The target is the bacterial ribosomal processing cysteine protease Prp, possibly represented here by a single domain. The binder is a nanobody of 112 residues.

Target sequence: MIKVHLIKKDDQYISLEVVGHANYAEHGQDLVCAAVSAIVIGGFNAFNDSDIKSIELKEGYAFVEVDLNKGQEVLKVLEIQLKTLEESYPKYIKIK

Starting nanobody sequence: EVQLVESGGGLVQAGGSLRLSCVASGIIIELSALAWYRQPPGNERDWVATIFRTHLNYADSVKGRFTVSRDNAKNTLYLQMNSLEPEDTATYYCWDNASRIWGQGTLVTVSS

Modelled complex:
């Protein structure tokens, strides 16, 4: 299961953490993992570098933290896209 | 189709240096999160380093000794390994996050 941990304060996005594997299908055929990777990498590329406080990417793990009031529209799109995926694959991805 | 091909491995004495290359095709390396992993004999793959845009991350065990970089014009990822120790002996793999593709690996052997 992929676990998404999105932190907000006072209607402001703070950080996004994406951990794990969907285990929807075999390696190379996992549509859920492929969709999450595309959403995360595409979204992280949309940040201005000056808005990023911390970022880490490795196999089975992605994390971004933004400076206060920065990167808000990017994180909003990321949340919407990940929630859209959760609606279709609720057993394989969970957003908290 | 994404392909990643590592090269530059070999036998080196402790304290020595090597530079690994990973030539990528089928991806835009500038937009990719690219990483080096290593698999010591009889062990699992361990994360070594990641490059994404201007951000570099390193495993604690290699910090200060290894440098990850890329050449966008050559579509190539590099790992500069200095002050090599026998514990650095492993097969080194490059990995692309978005495609989830691994290279075939290049063997590094560090002798004492």
């Amino acid at each position: 299961m992929i676990k998404v941990h999105l932190i907000k304060k006072d209607d402001q996005y703070i950080s996004l953490e994406v951990v794990g594997h969907a285990n929807y299908a075999e390696h190379g055929q996992d549509l859920v993992c492929a969709a999450v990777s595309a959403i995360v990498i595409g979204g992280f590329n949309a940040f201005n570098d000056s808005d990023i406080k911390s970022i880490e990417l490795k196999e089975g793990y992605a994390f971004v933290e933004v400076d206060l009031n920065k990167g808000q529209e990017v994180l909003k799109v990321l949340e919407i896209q990940l929630k859209t995926l959760e609606e279709s694959y609720p057993k394989y991805i969970k957003i908290k | 189709e994404v392909q990643l091909v590592e090269s530059g491995g070999g036998l080196v004495q402790a304290g020595g240096s090597l530079r690994l290359s990973c030539v990528a095709s089928g991806i835009i390396i500038e937009l990719s999160a690219l990483a080096w992993y290593r698999q010591p004999p009889g062990n699992e793959r361990d994360w070594v380093a990641t490059i994404f845009r201007t951000h570099l991350n390193y495993a604690d065990s290699v910090k200060g000794r290894f440098t990850v970089s890329r050449d966008n014009a050559k579509n190539t990822l590099y790992l500069q390994m200095n002050s090599l120790e026998p514990e650095d002996t492993a097969t080194y793999y490059c990995w692309d996050n978005a495609s989830r593709i691994w290279g075939q690996g290049t063997l590094v052997t560090v002798s004492s």

The site comprises a helical stretch of the target including C33, S37, I41, F44, N45 and D49, a strand running from I55 to K58, and adjoining loop residues such as I52 and E59. At the start, the nanobody's CDR2 lies against the F44–D49 region and the strand, while CDR3 reaches C33, I41, K58 and E59. CDR1 and the framework supply further contacts. Numbering is sequential along each chain and follows no antibody scheme. All structures and outcomes described here are computed predictions, not laboratory measurements. Each candidate carries one mutation in the nanobody and is compared with the running best.

For A98L, in CDR3, the model expects binding to rise. Both alanine and leucine rest against the target's I41, so the likely benefit is that a larger nonpolar side chain covers this hydrophobic residue more fully. The mutation is carried forward.

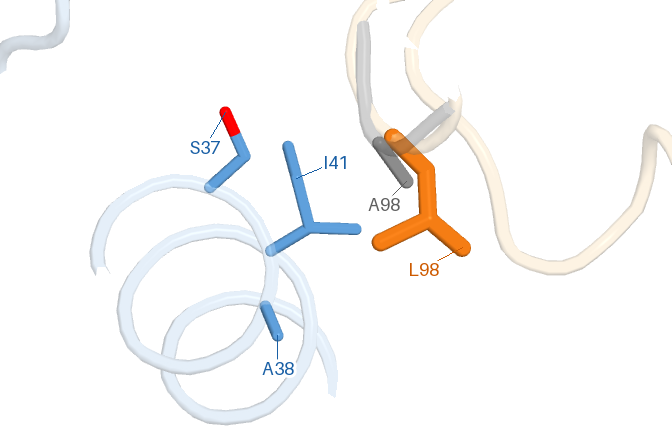
A98L beside target S37, A38 and I41, with the old side chain in gray, the new one in orange and target residues in blue. The close-ups each come from a single predicted structure, whose polar contacts are dashed; the discussion ignores those that don't recur across predictions.

With R53E, in CDR2, predicted binding deteriorates relative to the running best. The arginine forms a salt bridge with target D49 and hydrogen bonds to the backbone of F44, N45 and F47. Glutamate gives these up and brings a negative charge close to D49, which probably repels it. The nanobody's H55 also loses its hydrogen bond to D49.

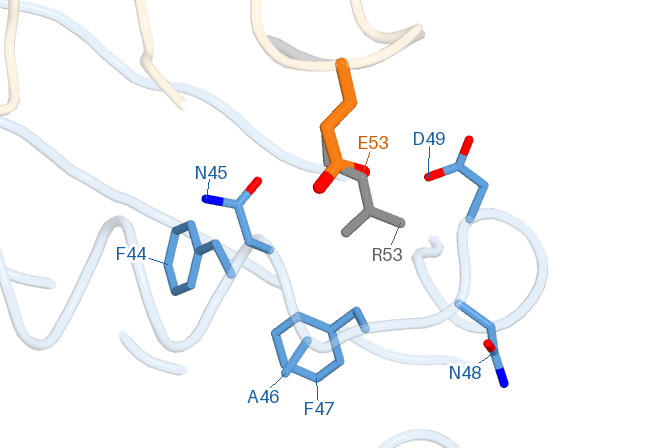
R53E shown with target residues F44 through D49.

In the case of H55F, also in CDR2, modelled binding improves. Histidine hydrogen bonds to target D49 and lies against I52 and I55, whereas phenylalanine rests on all of them without that bond. The nanobody's N57 loses a hydrogen bond to the backbone of target I55 as well. A nonpolar ring beside the isoleucines appears to outweigh these losses, and the running best becomes A98L/H55F.

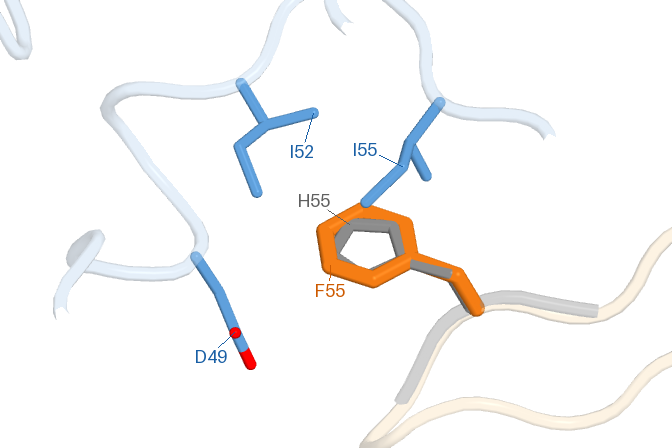
H55F shown with target D49, I52 and I55.

The F55K mutant looks like a step backward in the prediction. Lysine still touches target I52 and I55 but loses the contact with D49, forming no salt bridge despite its charge. The nanobody's R100 also leaves target S37. A flexible, charged chain is presumably a poor substitute for a ring on this largely hydrophobic patch.

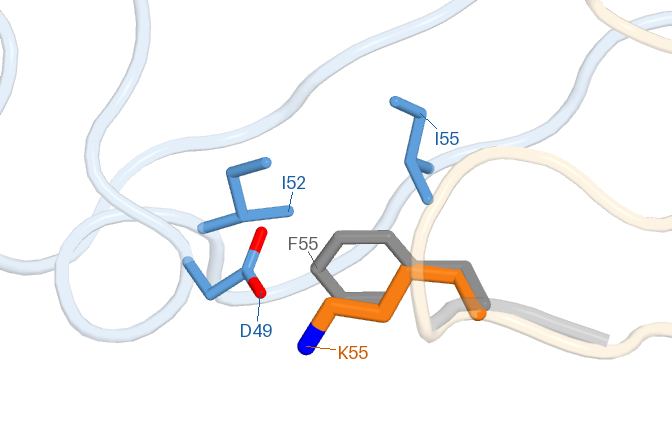
F55K alongside target D49, I52 and I55.

For R100L, in CDR3, binding is expected to hold. Leucine keeps the arginine's contacts with target C33 and S37 and adds A34, while the nanobody's N97 gains a backbone hydrogen bond to S37. These additions bring no evident advantage, but the positive charge seems dispensable. The running best retains arginine.

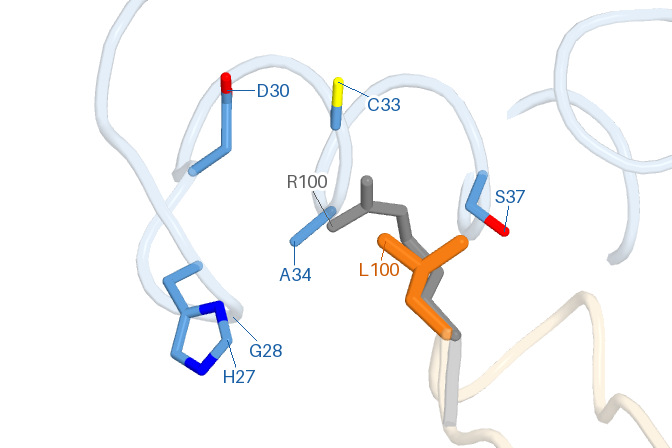
R100L near target H27, D30, C33, A34 and S37.

With R53S, computed binding persists essentially unchanged, and the mutation is not adopted. Serine replaces the salt bridge and the bonds to the target backbone with a hydrogen bond to D49. That so small a residue suffices suggests that glutamate's penalty comes more from its charge than from the removal of arginine.

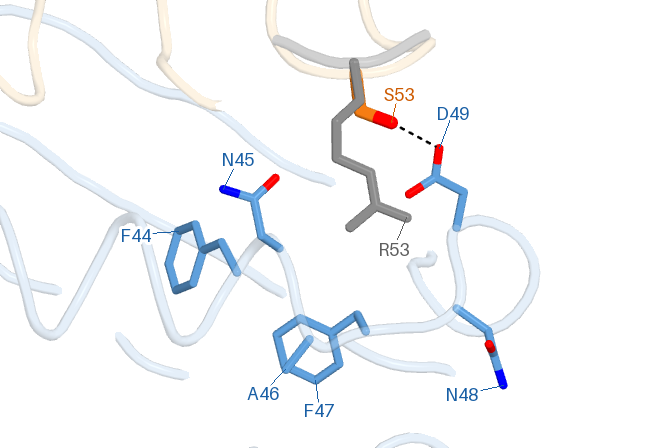
R53S shown with target residues F44 through D49.

As for A33Y, in CDR1, predicted binding suffers. Alanine touches only target L57, while tyrosine also reaches I41 and K58 and hydrogen bonds to the K58 backbone. However, the nanobody's R53 loses its packing against target N45, and R100 its contact with S37. The bulky ring may shift the nanobody enough to cost more than it contributes.

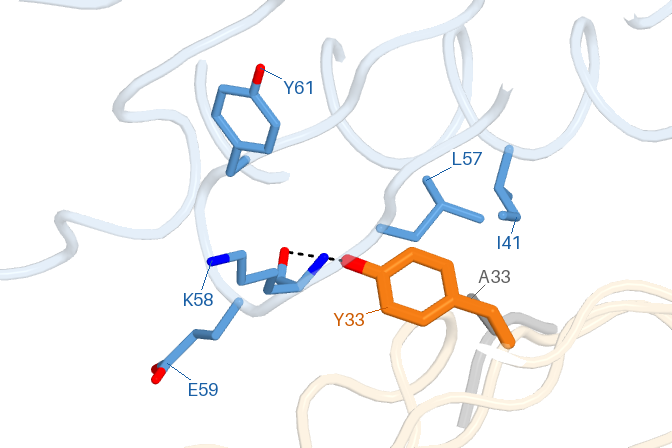
A33Y among target I41, L57, K58, E59 and Y61.

The T54N mutant, in CDR2, looks no better or worse to the model. Asparagine hydrogen bonds to target D49 just as threonine does, so one neutral donor apparently serves as well as another. Threonine stays.

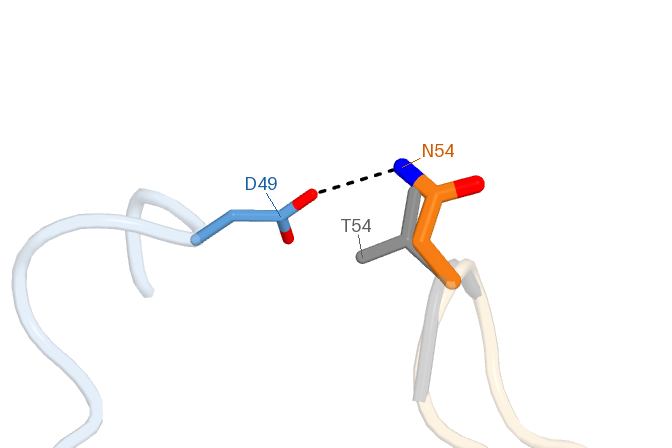
T54N beside target D49.

For F55I, the model expects binding to fall. Isoleucine maintains the contacts with target I52 and I55 but no longer reaches D49. Hydrophobicity alone therefore seems insufficient, and the broad, flat face of phenylalanine probably spans the patch better than a short branched chain.

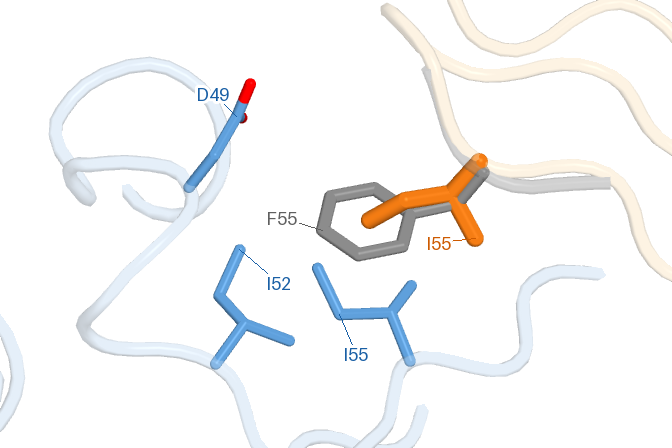
F55I shown with target D49, I52 and I55.

Relative to the running best, F55Y weakens predicted binding. Tyrosine keeps the isoleucine contacts and hydrogen bonds to target D49, and the nanobody's N57 comes to rest on target E56. Meanwhile, the nanobody's T54 loses its own bond to D49, and L31 and R53 lose their packing against target N45. Accommodating the hydroxyl may disturb these neighbors. As with histidine, a hydrogen bond from this position does not match the plain phenyl ring.

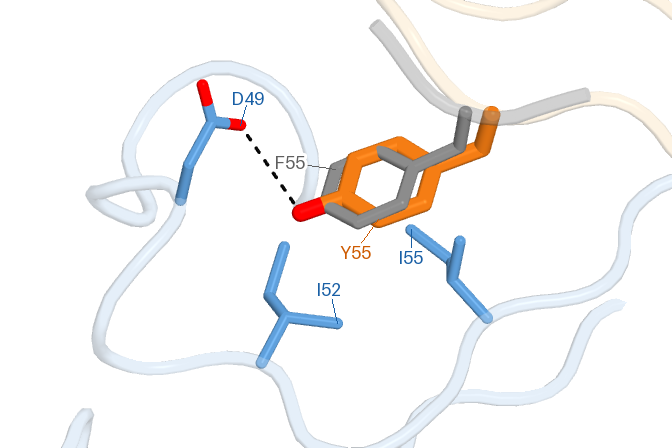
F55Y alongside target D49, I52 and I55.

In the case of A33G, modelled binding is unaffected. Removing the methyl group leaves only a glancing contact with target L57, which suggests that alanine contributes little. Taken with the tyrosine result, the position seems to tolerate less bulk more readily than more. Alanine is retained.

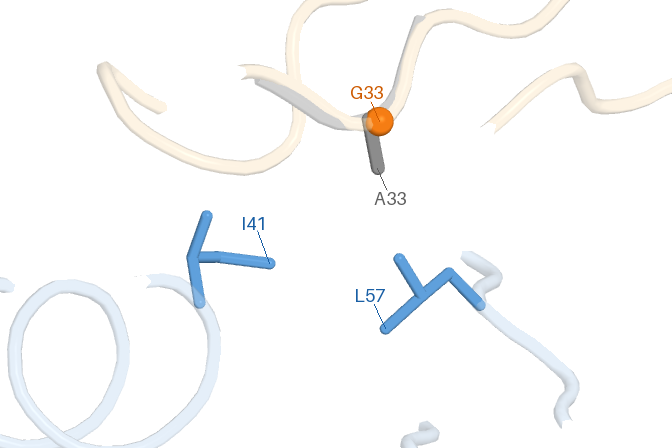
A33G near target I41 and L57.

The T54S mutant looks equivalent to the running best in the prediction and is set aside. Serine preserves the hydroxyl group and the hydrogen bond to target D49, so threonine's methyl group appears unimportant.

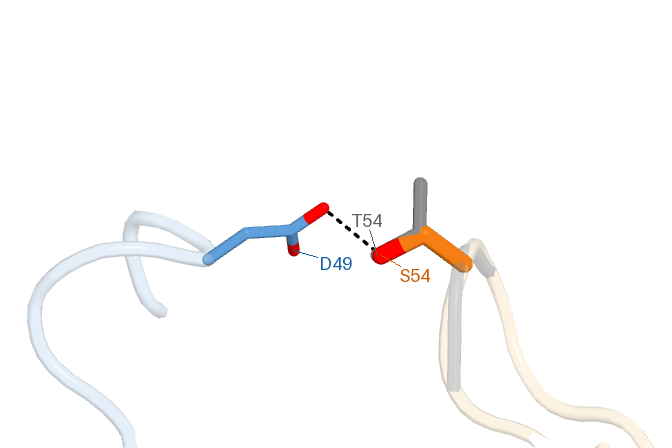
T54S beside target D49.

For R53E, now introduced into the A98L/H55F background, binding is expected to fall sharply. Glutamate again sacrifices the salt bridge and backbone hydrogen bonds and places like charge beside target D49. The nanobody's L31 also loses its packing against target N45. A penalty in both backgrounds strengthens the inference that this part of the target disfavors an acid.

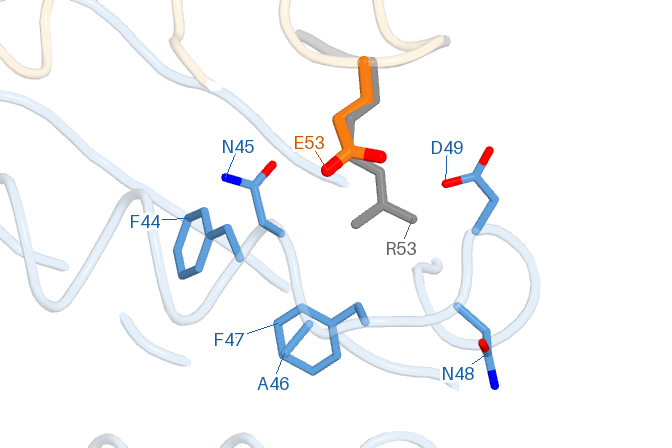
R53E in the A98L/H55F background, with target residues F44 through D49.

With F52R, in CDR2, predicted binding deteriorates severely. Phenylalanine sits against target F44, N45, I55 and L57. Arginine keeps all but N45 and adds a salt bridge to D49 and a hydrogen bond to the F44 backbone, a bond that the nanobody's R53 loses. Elsewhere, the nanobody's N57 gains contacts with the target strand, but L31 loses its packing on N45 and W102 leaves E59. The new polar interactions probably cannot repay the cost of putting a charge where an aromatic ring fits among hydrophobic side chains.

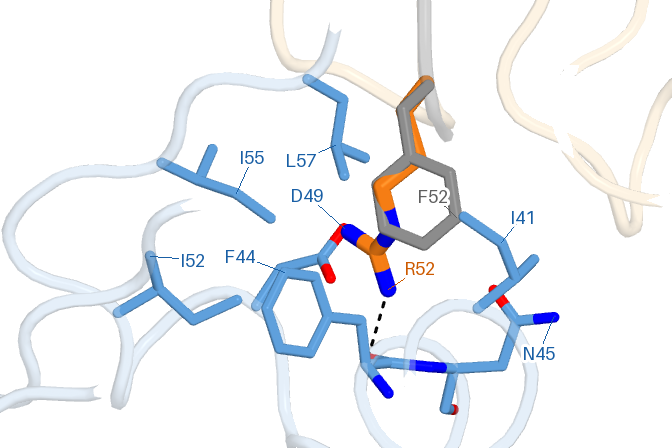
F52R among target I41, F44, N45, D49, I52, I55 and L57.

As for T50D, also in CDR2, computed binding suffers greatly. Threonine lies against target L57 and hydrogen bonds to its backbone, whereas aspartate only grazes L57 and K58. The nanobody's L98 gains a contact with target S37, but L31, R100 and W102 lose packing against N45, S37 and E59, respectively. A carboxylate cannot stand in for a hydroxyl donor, and its presence beside a leucine likely unsettles the wider interface.

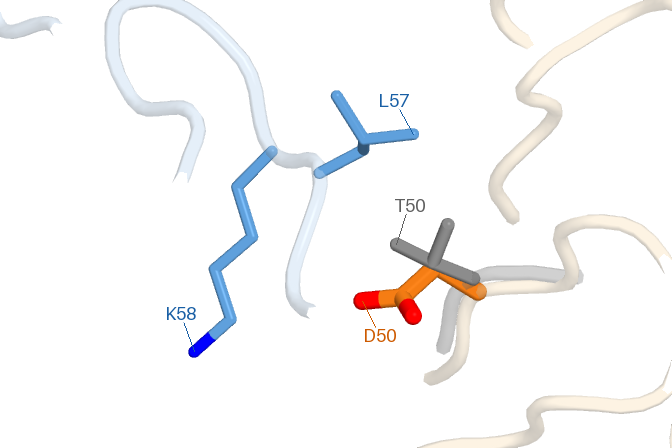
T50D beside target L57 and K58.

The T54K mutant looks neutral in the prediction and is not kept. Lysine rests against target D49 in place of the hydrogen bond, with no salt bridge. The nanobody's N57 gains a contact with target E56, while R53 loses its packing against N45. Even the hydrogen bond at position 54 thus seems optional.

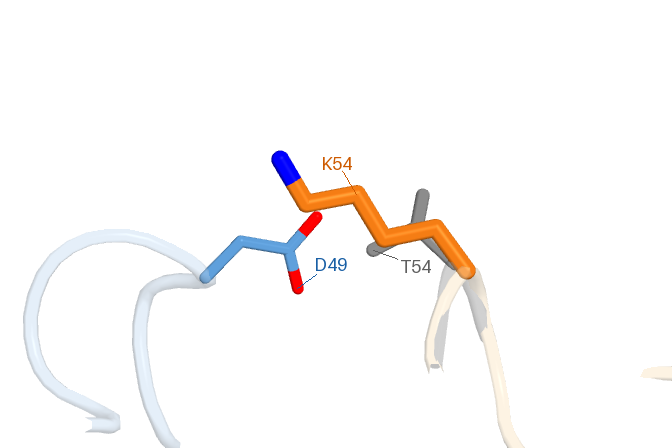
T54K beside target D49.

For N97G, in CDR3, the model expects binding to rise. Asparagine leans on target I41, whereas glycine only brushes I41 and S37, so the contacts do not explain the gain. Glycine may free the loop to settle more favorably, or remove a polar group from a nonpolar surface. The running best becomes A98L/H55F/N97G.

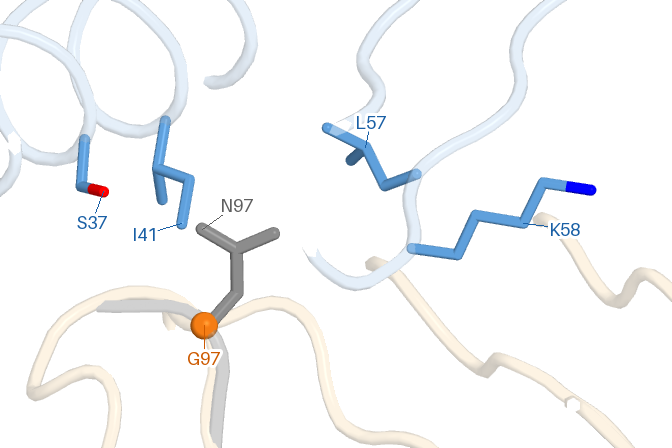
N97G near target S37, I41, L57 and K58.

With R53K, predicted binding remains level with the running best. Lysine reproduces the salt bridge to target D49, the packing against N45 and the hydrogen bonds to the backbone of F44, N45 and F47. Either basic residue appears to suit this cluster of acceptors, and arginine stays.

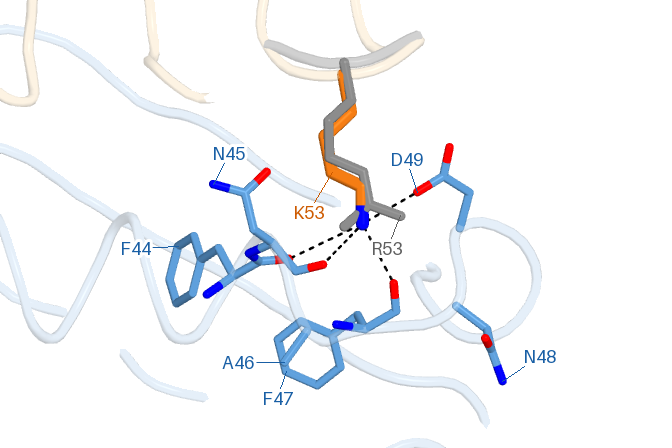
R53K shown with target residues F44 through D49.

In the case of R100Q, modelled binding is unaffected. In this background, arginine hydrogen bonds to the backbone of target D30 and lies along C33, A34 and S37. Glutamine gives up D30 and A34 but hydrogen bonds to S37, and both residues bond to target H27 through their own backbone. The nanobody's L98 loses its contact with target A38. The changes seem to balance, and the mutation is not adopted.

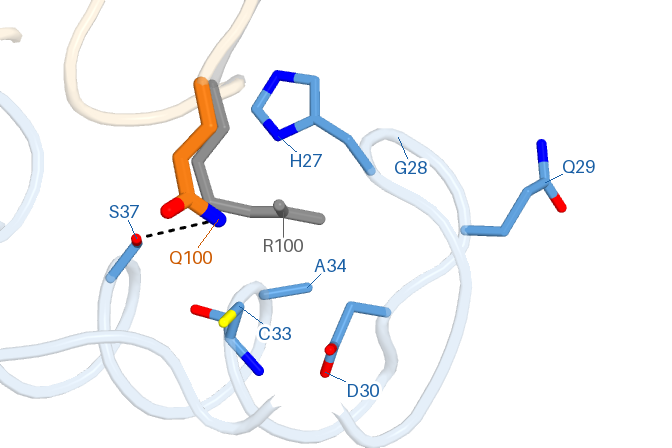
R100Q near target H27 through D30, C33, A34 and S37.

The best design overall is therefore A98L/H55F/N97G. It is predicted to bind far better than the starting nanobody, and its interface is modelled with confidence.

Final nanobody sequence: EVQLVESGGGLVQAGGSLRLSCVASGIIIELSALAWYRQPPGNERDWVATIFRTFLNYADSVKGRFTVSRDNAKNTLYLQMNSLEPEDTATYYCWDGLSRIWGQGTLVTVSS

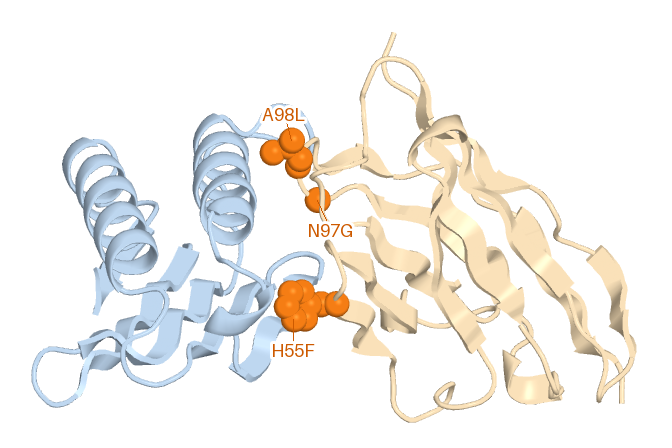
The final complex, with the target in pale blue, the nanobody in pale orange and the side chains that differ from the start as orange spheres.

The predictions favor a binder that covers the target's hydrophobic surface closely, with CDR2 carrying the most sensitive positions. They prefer phenylalanine at nanobody position 52, against target F44, I55 and L57, and at position 55, across D49, I52 and I55. Threonine suits position 50, where it meets both the side chain and the backbone of target L57. In CDR3, leucine at 98 is favored against target I41, with glycine preceding it. The nanobody's L31, Y37, W47, W95 and W102 also touch the target, but their preferences remain untested.

Near target D49 the predictions allow more freedom: position 53 accepts arginine, lysine or serine, and position 54 accepts neutral hydrogen bond donors or lysine. Position 100 tolerates charged, polar and nonpolar residues alike, while position 33 is best kept small. The changes to avoid are an acid at 50 or 53, a positive charge at 52 or 55, and a bulky ring at 33. More generally, the predictions do not favor an added hydrogen bond or salt bridge when it comes at the expense of the surrounding fit.